# Interface edits in a minibinder against a DUF1795 domain-containing protein

The target was a DUF1795 domain-containing protein from Chlamydomonadales.

Target sequence: MLALQRNRCATFAGHTGVPRSRLSVIRSAALGNSISTRPLVLHAGETTLSVPLTSDEAQQLQAAFQQLFQTFAEKQKAQRPKRWDMMEWRHVTDQVGMEVFCNPNAHSTAFDAKLLITVWSQQQGGLRVTTEARLSAVTSDLDNYLQG

Starting minibinder sequence: MSEIEELVRRIFPNYEITEANYNPENGIYSFDLKPKDDDDDDDDVKYDSIMLLAQKDENGNYQFLLLYRPKGGDEMSFKFGFSASELIAYLRR

This is the structural model for those sequences.
Amino acid sequence: MLALQRNRCATFAGHTGVPRSRLSVIRSAALGNSISTRPLVLHAGETTLSVPLTSDEAQQLQAAFQQLFQTFAEKQKAQRPKRWDMMEWRHVTDQVGMEVFCNPNAHSTAFDAKLLITVWSQQQGGLRVTTEARLSAVTSDLDNYLQG
Amino acid sequence: MSEIEELVRRIFPNYEITEANYNPENGIYSFDLKPKDDDDDDDDVKYDSIMLLAQKDENGNYQFLLLYRPKGGDEMSFKFGFSASELIAYLRR
């Protein structure tokens, strides 16, 4: 019932605070290679893309979307025609690359906006896929990824 | 305008609308909101600044894009794809 807690300072008071029957943990499954990345799963209509990303890379993509949404908000309020900055985001590793593009000038609203997503293998002769995805779907997928 | 504006006031009872616009070419409403001055220390007011975009979908329901700056924060954030009830739930969390 009661977790006799307490922390670091208890080690100064003695070593016997640790339960004697503590189980040994085998570290054989703790290979770190796959822990630093996990797949971002994107839904582009009927197509599903799975691209490994670190949390930091996913946060950079989130920041690019923040800029894009700011652009759409400014566009909504603009009184004159204007060329709006495109969103471009790129992620390249030894194994795979991914690019995400959006031209806010090609879409009247963020609600209907589309992304162009390209994913490719870095191996010679490997697959390259370019597909269109709804901005709303991809940002939802990214939100889910960043929540864990 | 009065229908969506009343809905927005219901979603954000602790905020006042400082600007409202409608673009008939794309059907998008935009609202700027700020906290009401008479209750600055209310814990229910989490954001310094809000811009809300709203569009009616094919079924006649509104969907929302929320742009906001958390109180005490520097960066704008976003949340996309809400129904009105989802937005209310998000704001109450």
């Amino acid at each position: 019932m009661l977790a006799l807690q307490r922390n670091r300072c208890a080690t100064f008071a003695g070593h016997t605070g640790v339960p004697r029957s503590r189980l040994s943990v085998i570290r054989s499954a703790a290979l770190g290679n796959s822990i630093s990345t996990r797949p971002l799963v994107l839904h582009a209509g009927e197509t599903t893309l799975s691209v490994p990303l670190t949390s930091d890379e996913a946060q950079q993509l989130q920041a690019a979307f923040q800029q894009l949404f700011q652009t759409f908000a400014e566009k909504q309020k603009a009184q004159r025609p204007k060329r709006w900055d495109m969103m471009e985001w790129r992620h390249v590793t030894d194994q795979v690359g991914m690019e995400v593009f959006c031209n806010p000038n090609a879409h009247s609203t963020a609600f209907d906006a589309k992304l162009l997503i390209t994913v490719w293998s870095q191996q010679q002769g490997g697959l390259r896929v370019t597909t269109e995805a709804r901005l709303s779907a991809v940002t939802s997928d990214l939100d889910n990824y960043l929540q864990g | 305008m009065s229908e969506i504006e009343e809905l927005v006031r219901r979603i954000f009872p602790n905020y006042e609308i400082t600007e409202a616009n409608y673009n008939p070419e794309n059907g998008i409403y935009s609202f700027d909101l700020k906290p009401k001055d008479d209750d600055d220390d209310d814990d229910d007011v989490k954001y310094d600044s809000i811009m809300l975009l709203a569009q009616k979908d094919e079924n006649g329901n509104y969907q929302f894009l929320l742009l906001y700056r958390p109180k005490g924060g520097d960066e704008m954030s976003f949340k996309f794809g809400f129904s009105a009830s989802e937005l209310i739930a998000y704001l109450r969390r």

All structures and binding effects described here were predicted by computation, and none was measured.

## F78A

The first variant, F78A, was predicted to bind about as well as the starting design, which remained the incumbent. On the binder's fifth strand, Phe78 had rested against target Gln62, Phe65, Gln66, Phe69 and Thr139, all in helices. Alanine reached only Phe69, while binder Leu67 gained a contact with target Gln70. The ring therefore seemed dispensable despite its broad footprint.

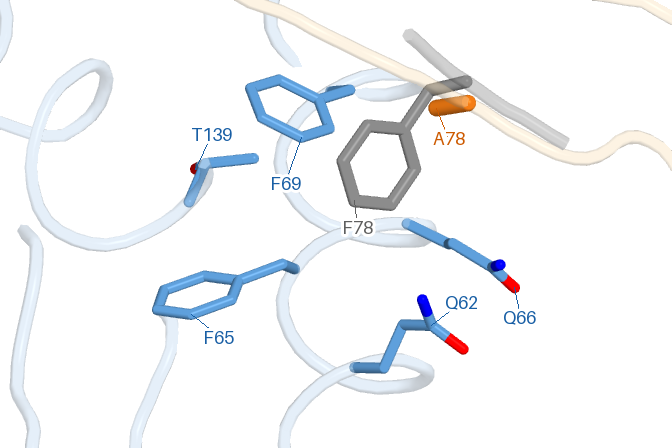
F78A, with the old side chain in gray, the new one in orange, and target Gln62, Phe65, Gln66, Phe69 and Thr139 in blue. Dashes in these pictures mark polar contacts in a single prediction; some don't hold up in repeat predictions, and the text doesn't count them.

## E19D+F80A

E19D+F80A was a poorer predicted binder than the incumbent. Binder Glu19, on the first strand, had only grazed target Lys77, whereas Phe80, on the fifth, had nestled among target Phe69, Ala110, Phe111 and Ser136. The variant could not be placed reliably on the target. Removing a ring from this partly aromatic patch was the likelier cause, although neither edit was tested alone.

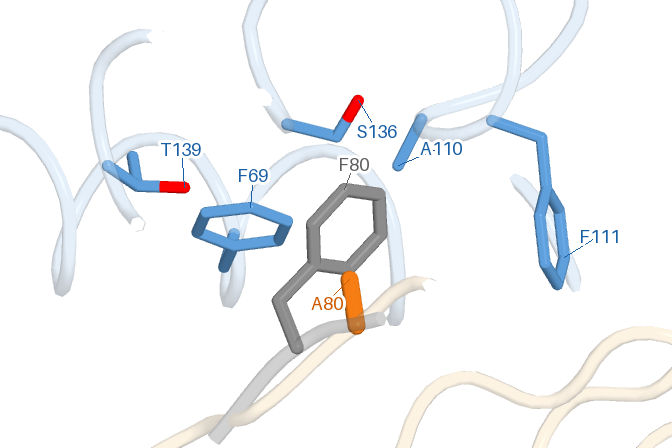
F80A beside target Phe69, Ala110, Phe111, Ser136 and Thr139.

## N23L+F78R

With N23L+F78R, the modelled interaction became much weaker. Binder Asn23, on the first strand, had lain at the fringe of target Gln76, and Phe78 had covered the surface around target Phe65 and Phe69. No dependable complex emerged. Since alanine had been tolerated at position 78, loss of the ring was an unlikely explanation. Placing arginine's charge against a largely nonpolar surface may have been costly, but N23L could also have contributed.

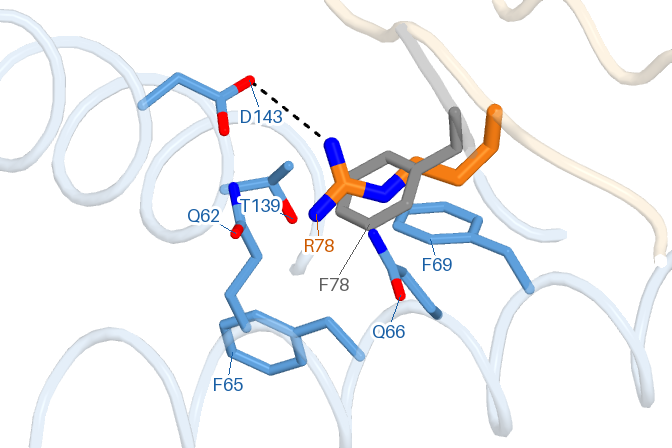
F78R with target Gln62, Phe65, Gln66, Phe69, Thr139 and Asp143.

## F78I

The single edit F78I was computed to be unfavorable. The binding geometry became uncertain, leaving no new contacts to compare with those the ring had made around target Phe65 and Phe69. Isoleucine kept the position hydrophobic yet failed to match the incumbent as alanine had, which pointed to shape. Its branch next to the backbone may have crowded a site that accepted either a methyl group or a flat ring.

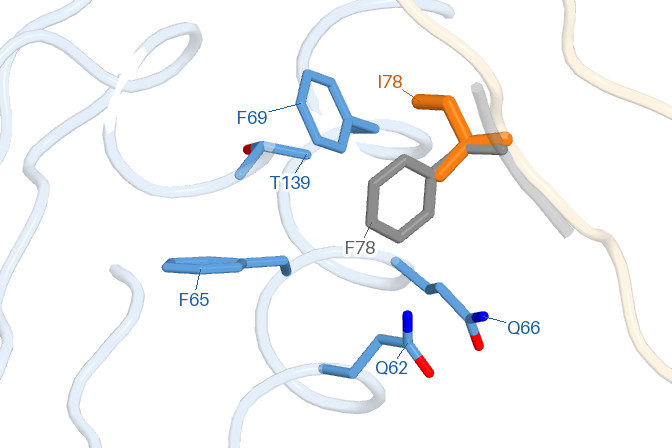
F78I facing target Gln62, Phe65, Gln66, Phe69 and Thr139.

## L67D

L67D made the design less likely to bind, by the model. Leu67, on the binder's fourth strand, had leaned against target Ala73, and the aspartate variant found no well-defined position on the target. A carboxylate probably paid to shed water beside a methyl group that offered nothing in return. Aspartate's low preference for β-strands may have added to the cost.

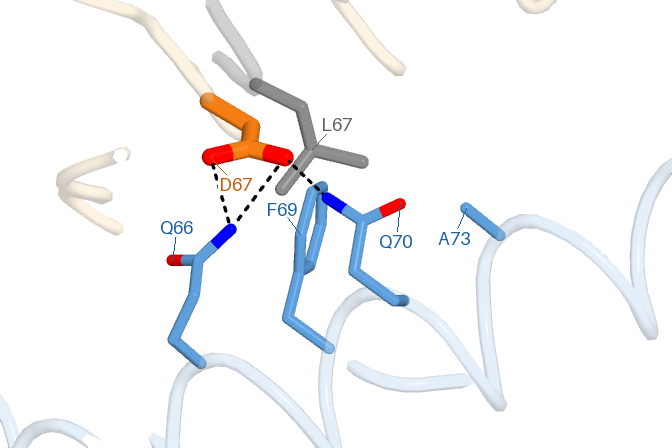
L67D near target Gln66, Phe69, Gln70 and Ala73.

## E19A+K79S

The variant E19A+K79S scored below the incumbent, still the starting design. Binder Lys79, on the fifth strand, had formed a salt bridge with target Asp143, while Glu19 had made only marginal contact with target Lys77. A short, neutral serine could not replace that bridge, which may explain the decline. However, the complex was too uncertain to inspect, and both variants that altered Glu19 had lost ground, so a role for that residue remained possible.

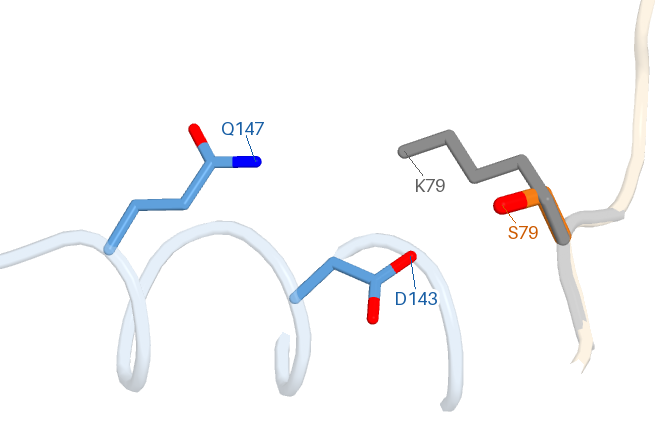
K79S, overlaid on the earlier design's pose, with target Asp143 and Gln147.

## M76K

M76K gave a far better predicted binder and became the incumbent. Binder residue 76 sat in a loop, where methionine and lysine alike only brushed target Gln66 and Gln70. The new contacts appeared elsewhere: binder Leu53 met target Ala73 and Gln76, and binder Phe80 reached target Leu135. Lysine may have suited the watery rim of the interface and let the sheet settle more closely, but its own contacts did not explain so large a gain.

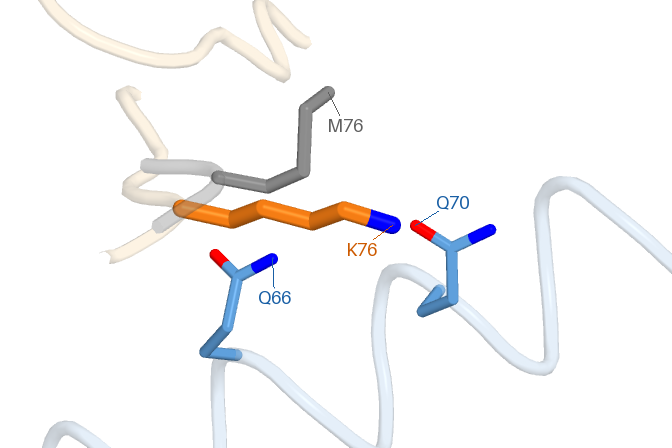
M76K alongside target Gln66 and Gln70.

## Q63R+F80L

Added to the M76K incumbent, Q63R+F80L was computed to be strongly unfavorable. On the binder's fourth strand, Arg63 kept glutamine's contact with target Phe111 and added a salt bridge to Asp112. Binder Leu80 still touched target Phe111 and Ser136 but gave up Phe69, Ala110 and Leu135. Binder Leu53 also withdrew from target Ala73 and Gln76, while binder Lys76 settled against target Gln66. The lost packing probably outweighed the new charge pair, though the arginine itself could not be cleared of blame.

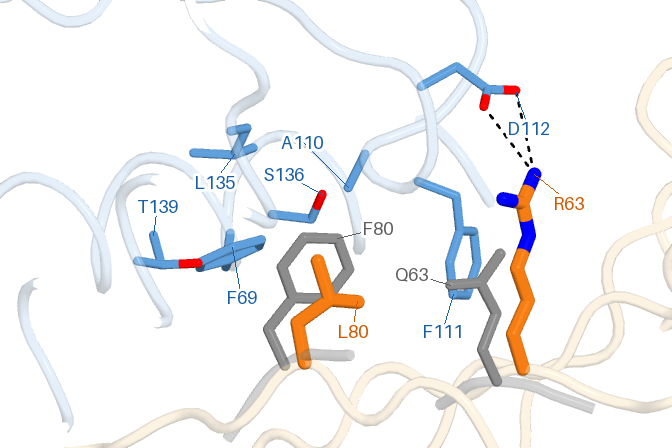
Q63R+F80L with target Phe69, Ala110, Phe111, Asp112, Leu135 and Ser136.

## K76H

The modelled interaction weakened with K76H. Like lysine, histidine in this binder loop merely skimmed target Gln66 and Gln70, so the contacts offered no explanation. Lysine had now outperformed both methionine and the mostly uncharged histidine, consistent with a preference for a flexible, positively charged side chain.

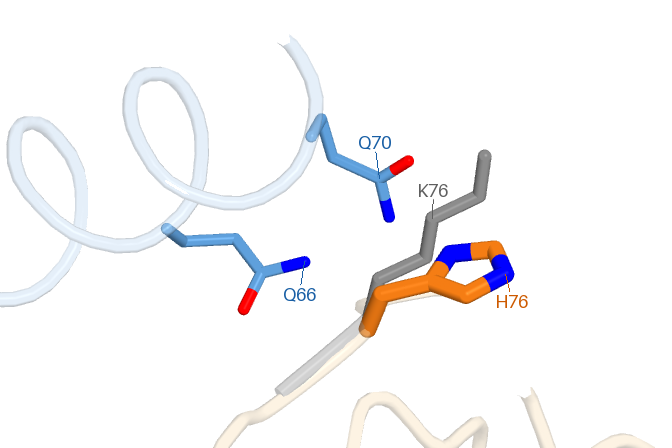
K76H next to target Gln66 and Gln70.

## N21H

N21H scored about level with the incumbent and was not retained. Asn21, on the binder's first strand, had no persistent contact with the target, and histidine came only just within reach of target Lys77. Exchanging polar side chains at this peripheral site apparently mattered little.

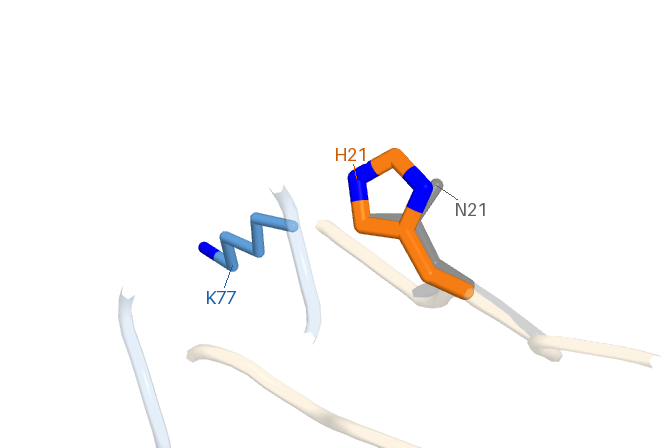
N21H and target Lys77.

## Q55I+F80V

By the model, Q55I+F80V was far less likely to bind than the incumbent. Ile55, on the binder's third strand, lay against target Phe111 as glutamine had. Binder Val80, however, retained only target Phe69, losing Ala110, Phe111, Leu135 and Ser136. Binder Phe82 picked up the contact with Ser136, and binder Leu53 parted from target Gln76. Although the edits were not separated, these changes suggested that valine was too short to span the patch that phenylalanine had filled.

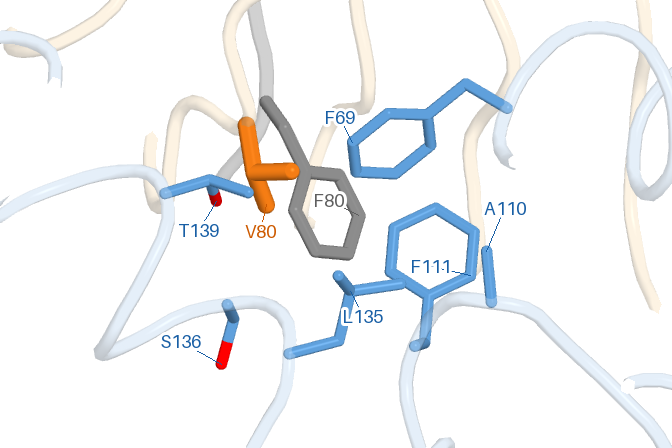
F80V among target Phe69, Ala110, Phe111, Leu135, Ser136 and Thr139.

## Q63K+F80A

Q63K+F80A scored far below the incumbent. Both edits replaced binder side chains that had touched target Phe111, and alanine lacked the ring that had stretched across to target Phe69 and Leu135. No trustworthy bound arrangement was obtained. Every replacement of Phe80 had come with a second edit, but the repeated decline with different partners made the missing ring the simplest shared explanation.

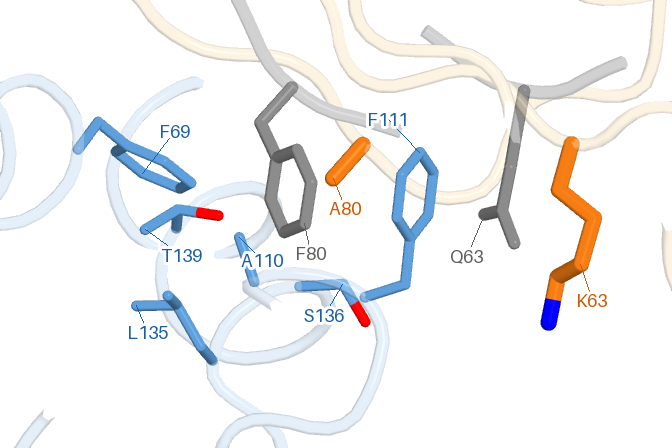
Q63K+F80A with target Phe69, Ala110, Phe111, Leu135, Ser136 and Thr139.

## R69V+F78Y

R69V+F78Y was computed to be favorable, and both edits joined M76K in the new incumbent. Binder residue 69, on the fourth strand, made no lasting target contact as either arginine or valine. Binder Tyr78 preserved the ring's packing against target Gln62, Phe65, Gln66 and Phe69, though a backbone hydrogen bond to Gln66, present in the previous incumbent, disappeared.

The contacts thus did not account for the gain. Valine may have stabilized the strand, or tyrosine's hydroxyl may have suited the polar edge of the site, but neither edit could be credited individually.

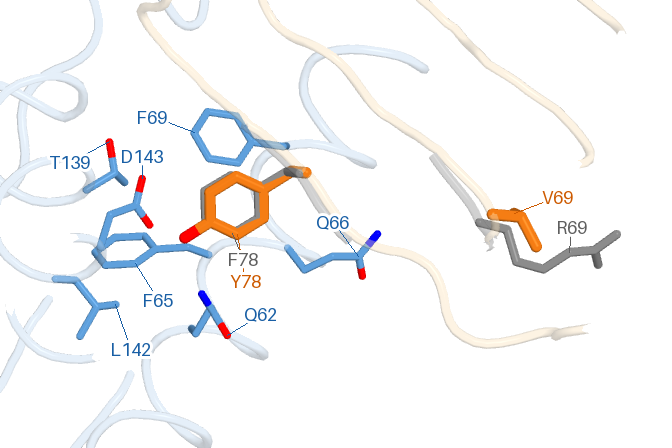
R69V+F78Y with target Gln62, Phe65, Gln66, Phe69, Thr139, Leu142 and Asp143.

## Q55R+K76M

Q55R+K76M yielded a poorer predicted binder than the new incumbent. Binder Arg55 stayed against target Phe111 and gained a salt bridge to Asp112, while the restored Met76 pressed on target Gln66 and Gln70, which lysine had hardly reached. More contact therefore did not mean a better prediction. Reversal of the favorable M76K edit was the most plausible cause, leaving the separate effect of Q55R unknown.

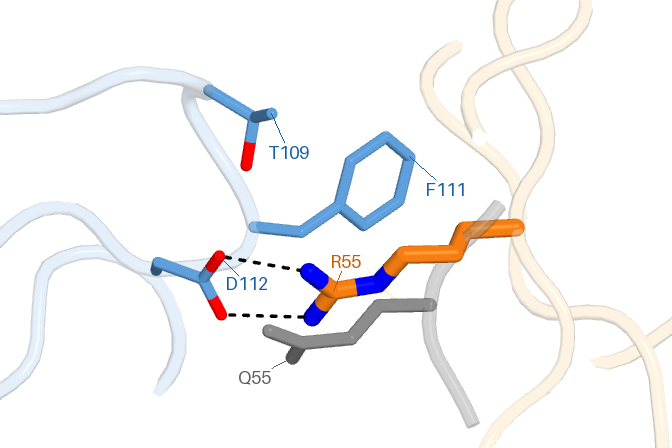
Q55R beside target Thr109, Phe111 and Asp112.

## L67Y

L67Y made the modelled interaction far weaker. In the incumbent, binder Leu67 rested on target Phe69. Tyrosine kept that contact, hydrogen-bonded to the Phe69 backbone and reached Ala73. Binder Leu65 also gained packing with target Phe111, and binder Lys79 a salt bridge with target Asp143.

Against these gains, target Gln76 lost both its backbone hydrogen bond with binder Ile28 and its packing with binder Leu53, and binder Tyr78 left target Gln62. The bulkier side chain may have acted as a wedge, making local contacts while shifting the rest of the sheet out of place.

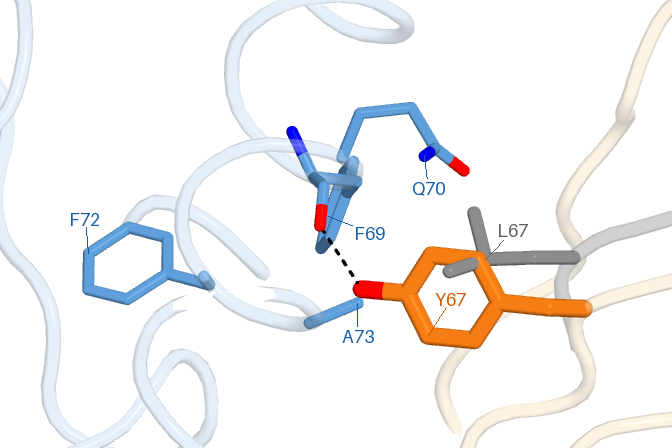
L67Y against target Phe69, Gln70, Phe72 and Ala73.

## D37E

D37E left predicted binding essentially unchanged, and the incumbent stood. Neither aspartate nor glutamate at this binder loop position engaged the target consistently. Lengthening the side chain while keeping its charge presumably had little bearing on the interface.

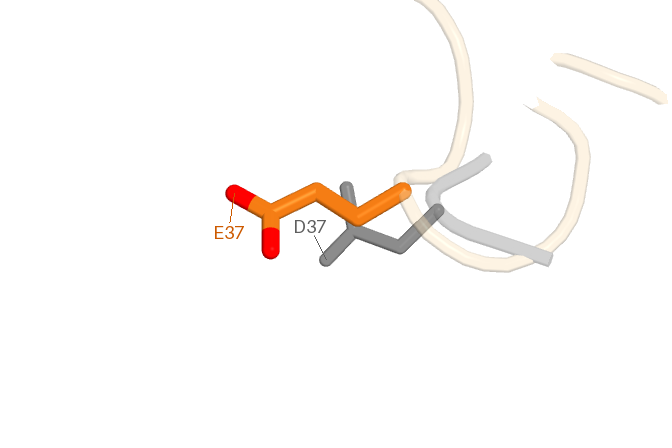
D37E, with no target residue near enough to be drawn.

## The final design: R69V+M76K+F78Y

The best design overall carried R69V+M76K+F78Y. It was a far better predicted binder than the starting design, and its interface was modelled with confidence.

Final minibinder sequence: MSEIEELVRRIFPNYEITEANYNPENGIYSFDLKPKDDDDDDDDVKYDSIMLLAQKDENGNYQFLLLYVPKGGDEKSYKFGFSASELIAYLRR

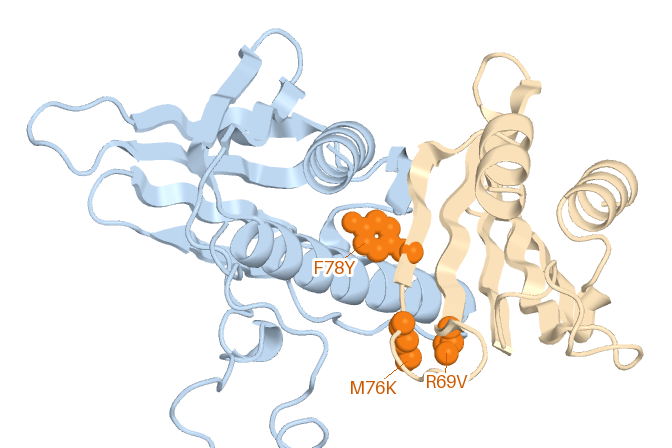
The final complex, with the target in pale blue, the binder in pale orange and the side chains of R69V+M76K+F78Y as orange spheres.

The predictions favored a binder sheet that laid a closely fitted, mostly hydrophobic face over target Phe69 and Phe111. Binder Phe80 bridged those rings and appeared to be the main anchor. Binder Leu65 and Leu67 supported it at Phe69, as did Ile28, Leu53, Gln55 and Gln63 at Phe111, while Met51 covered target Ala73 and Lys77. Polar contacts completed the interface, although they were never edited: binder Asn26 and Ile28 hydrogen-bonded with target Gln76, and binder Asp32 paired with target Lys77.

Among the binder side chains tried, the predictions preferred a large aromatic ring at position 80, a medium-sized aliphatic residue at 67 and lysine at 76. Position 78 accepted alanine or phenylalanine, and the best design combined tyrosine there with valine at 69. Keeping Glu19 and Lys79 was the safer choice, even though the Lys79 salt bridge was absent from the final interface.

The predictions disfavored aspartate or tyrosine at 67, methionine or histidine at 76 and isoleucine at 78. On the less direct evidence of paired edits, they also argued against arginine at 78 and smaller side chains at 80. Neither variant that added a salt bridge to target Asp112 came out ahead, so preserving the fit of the sheet and the loop lysine appeared to matter more for predicted binding than adding polar contacts.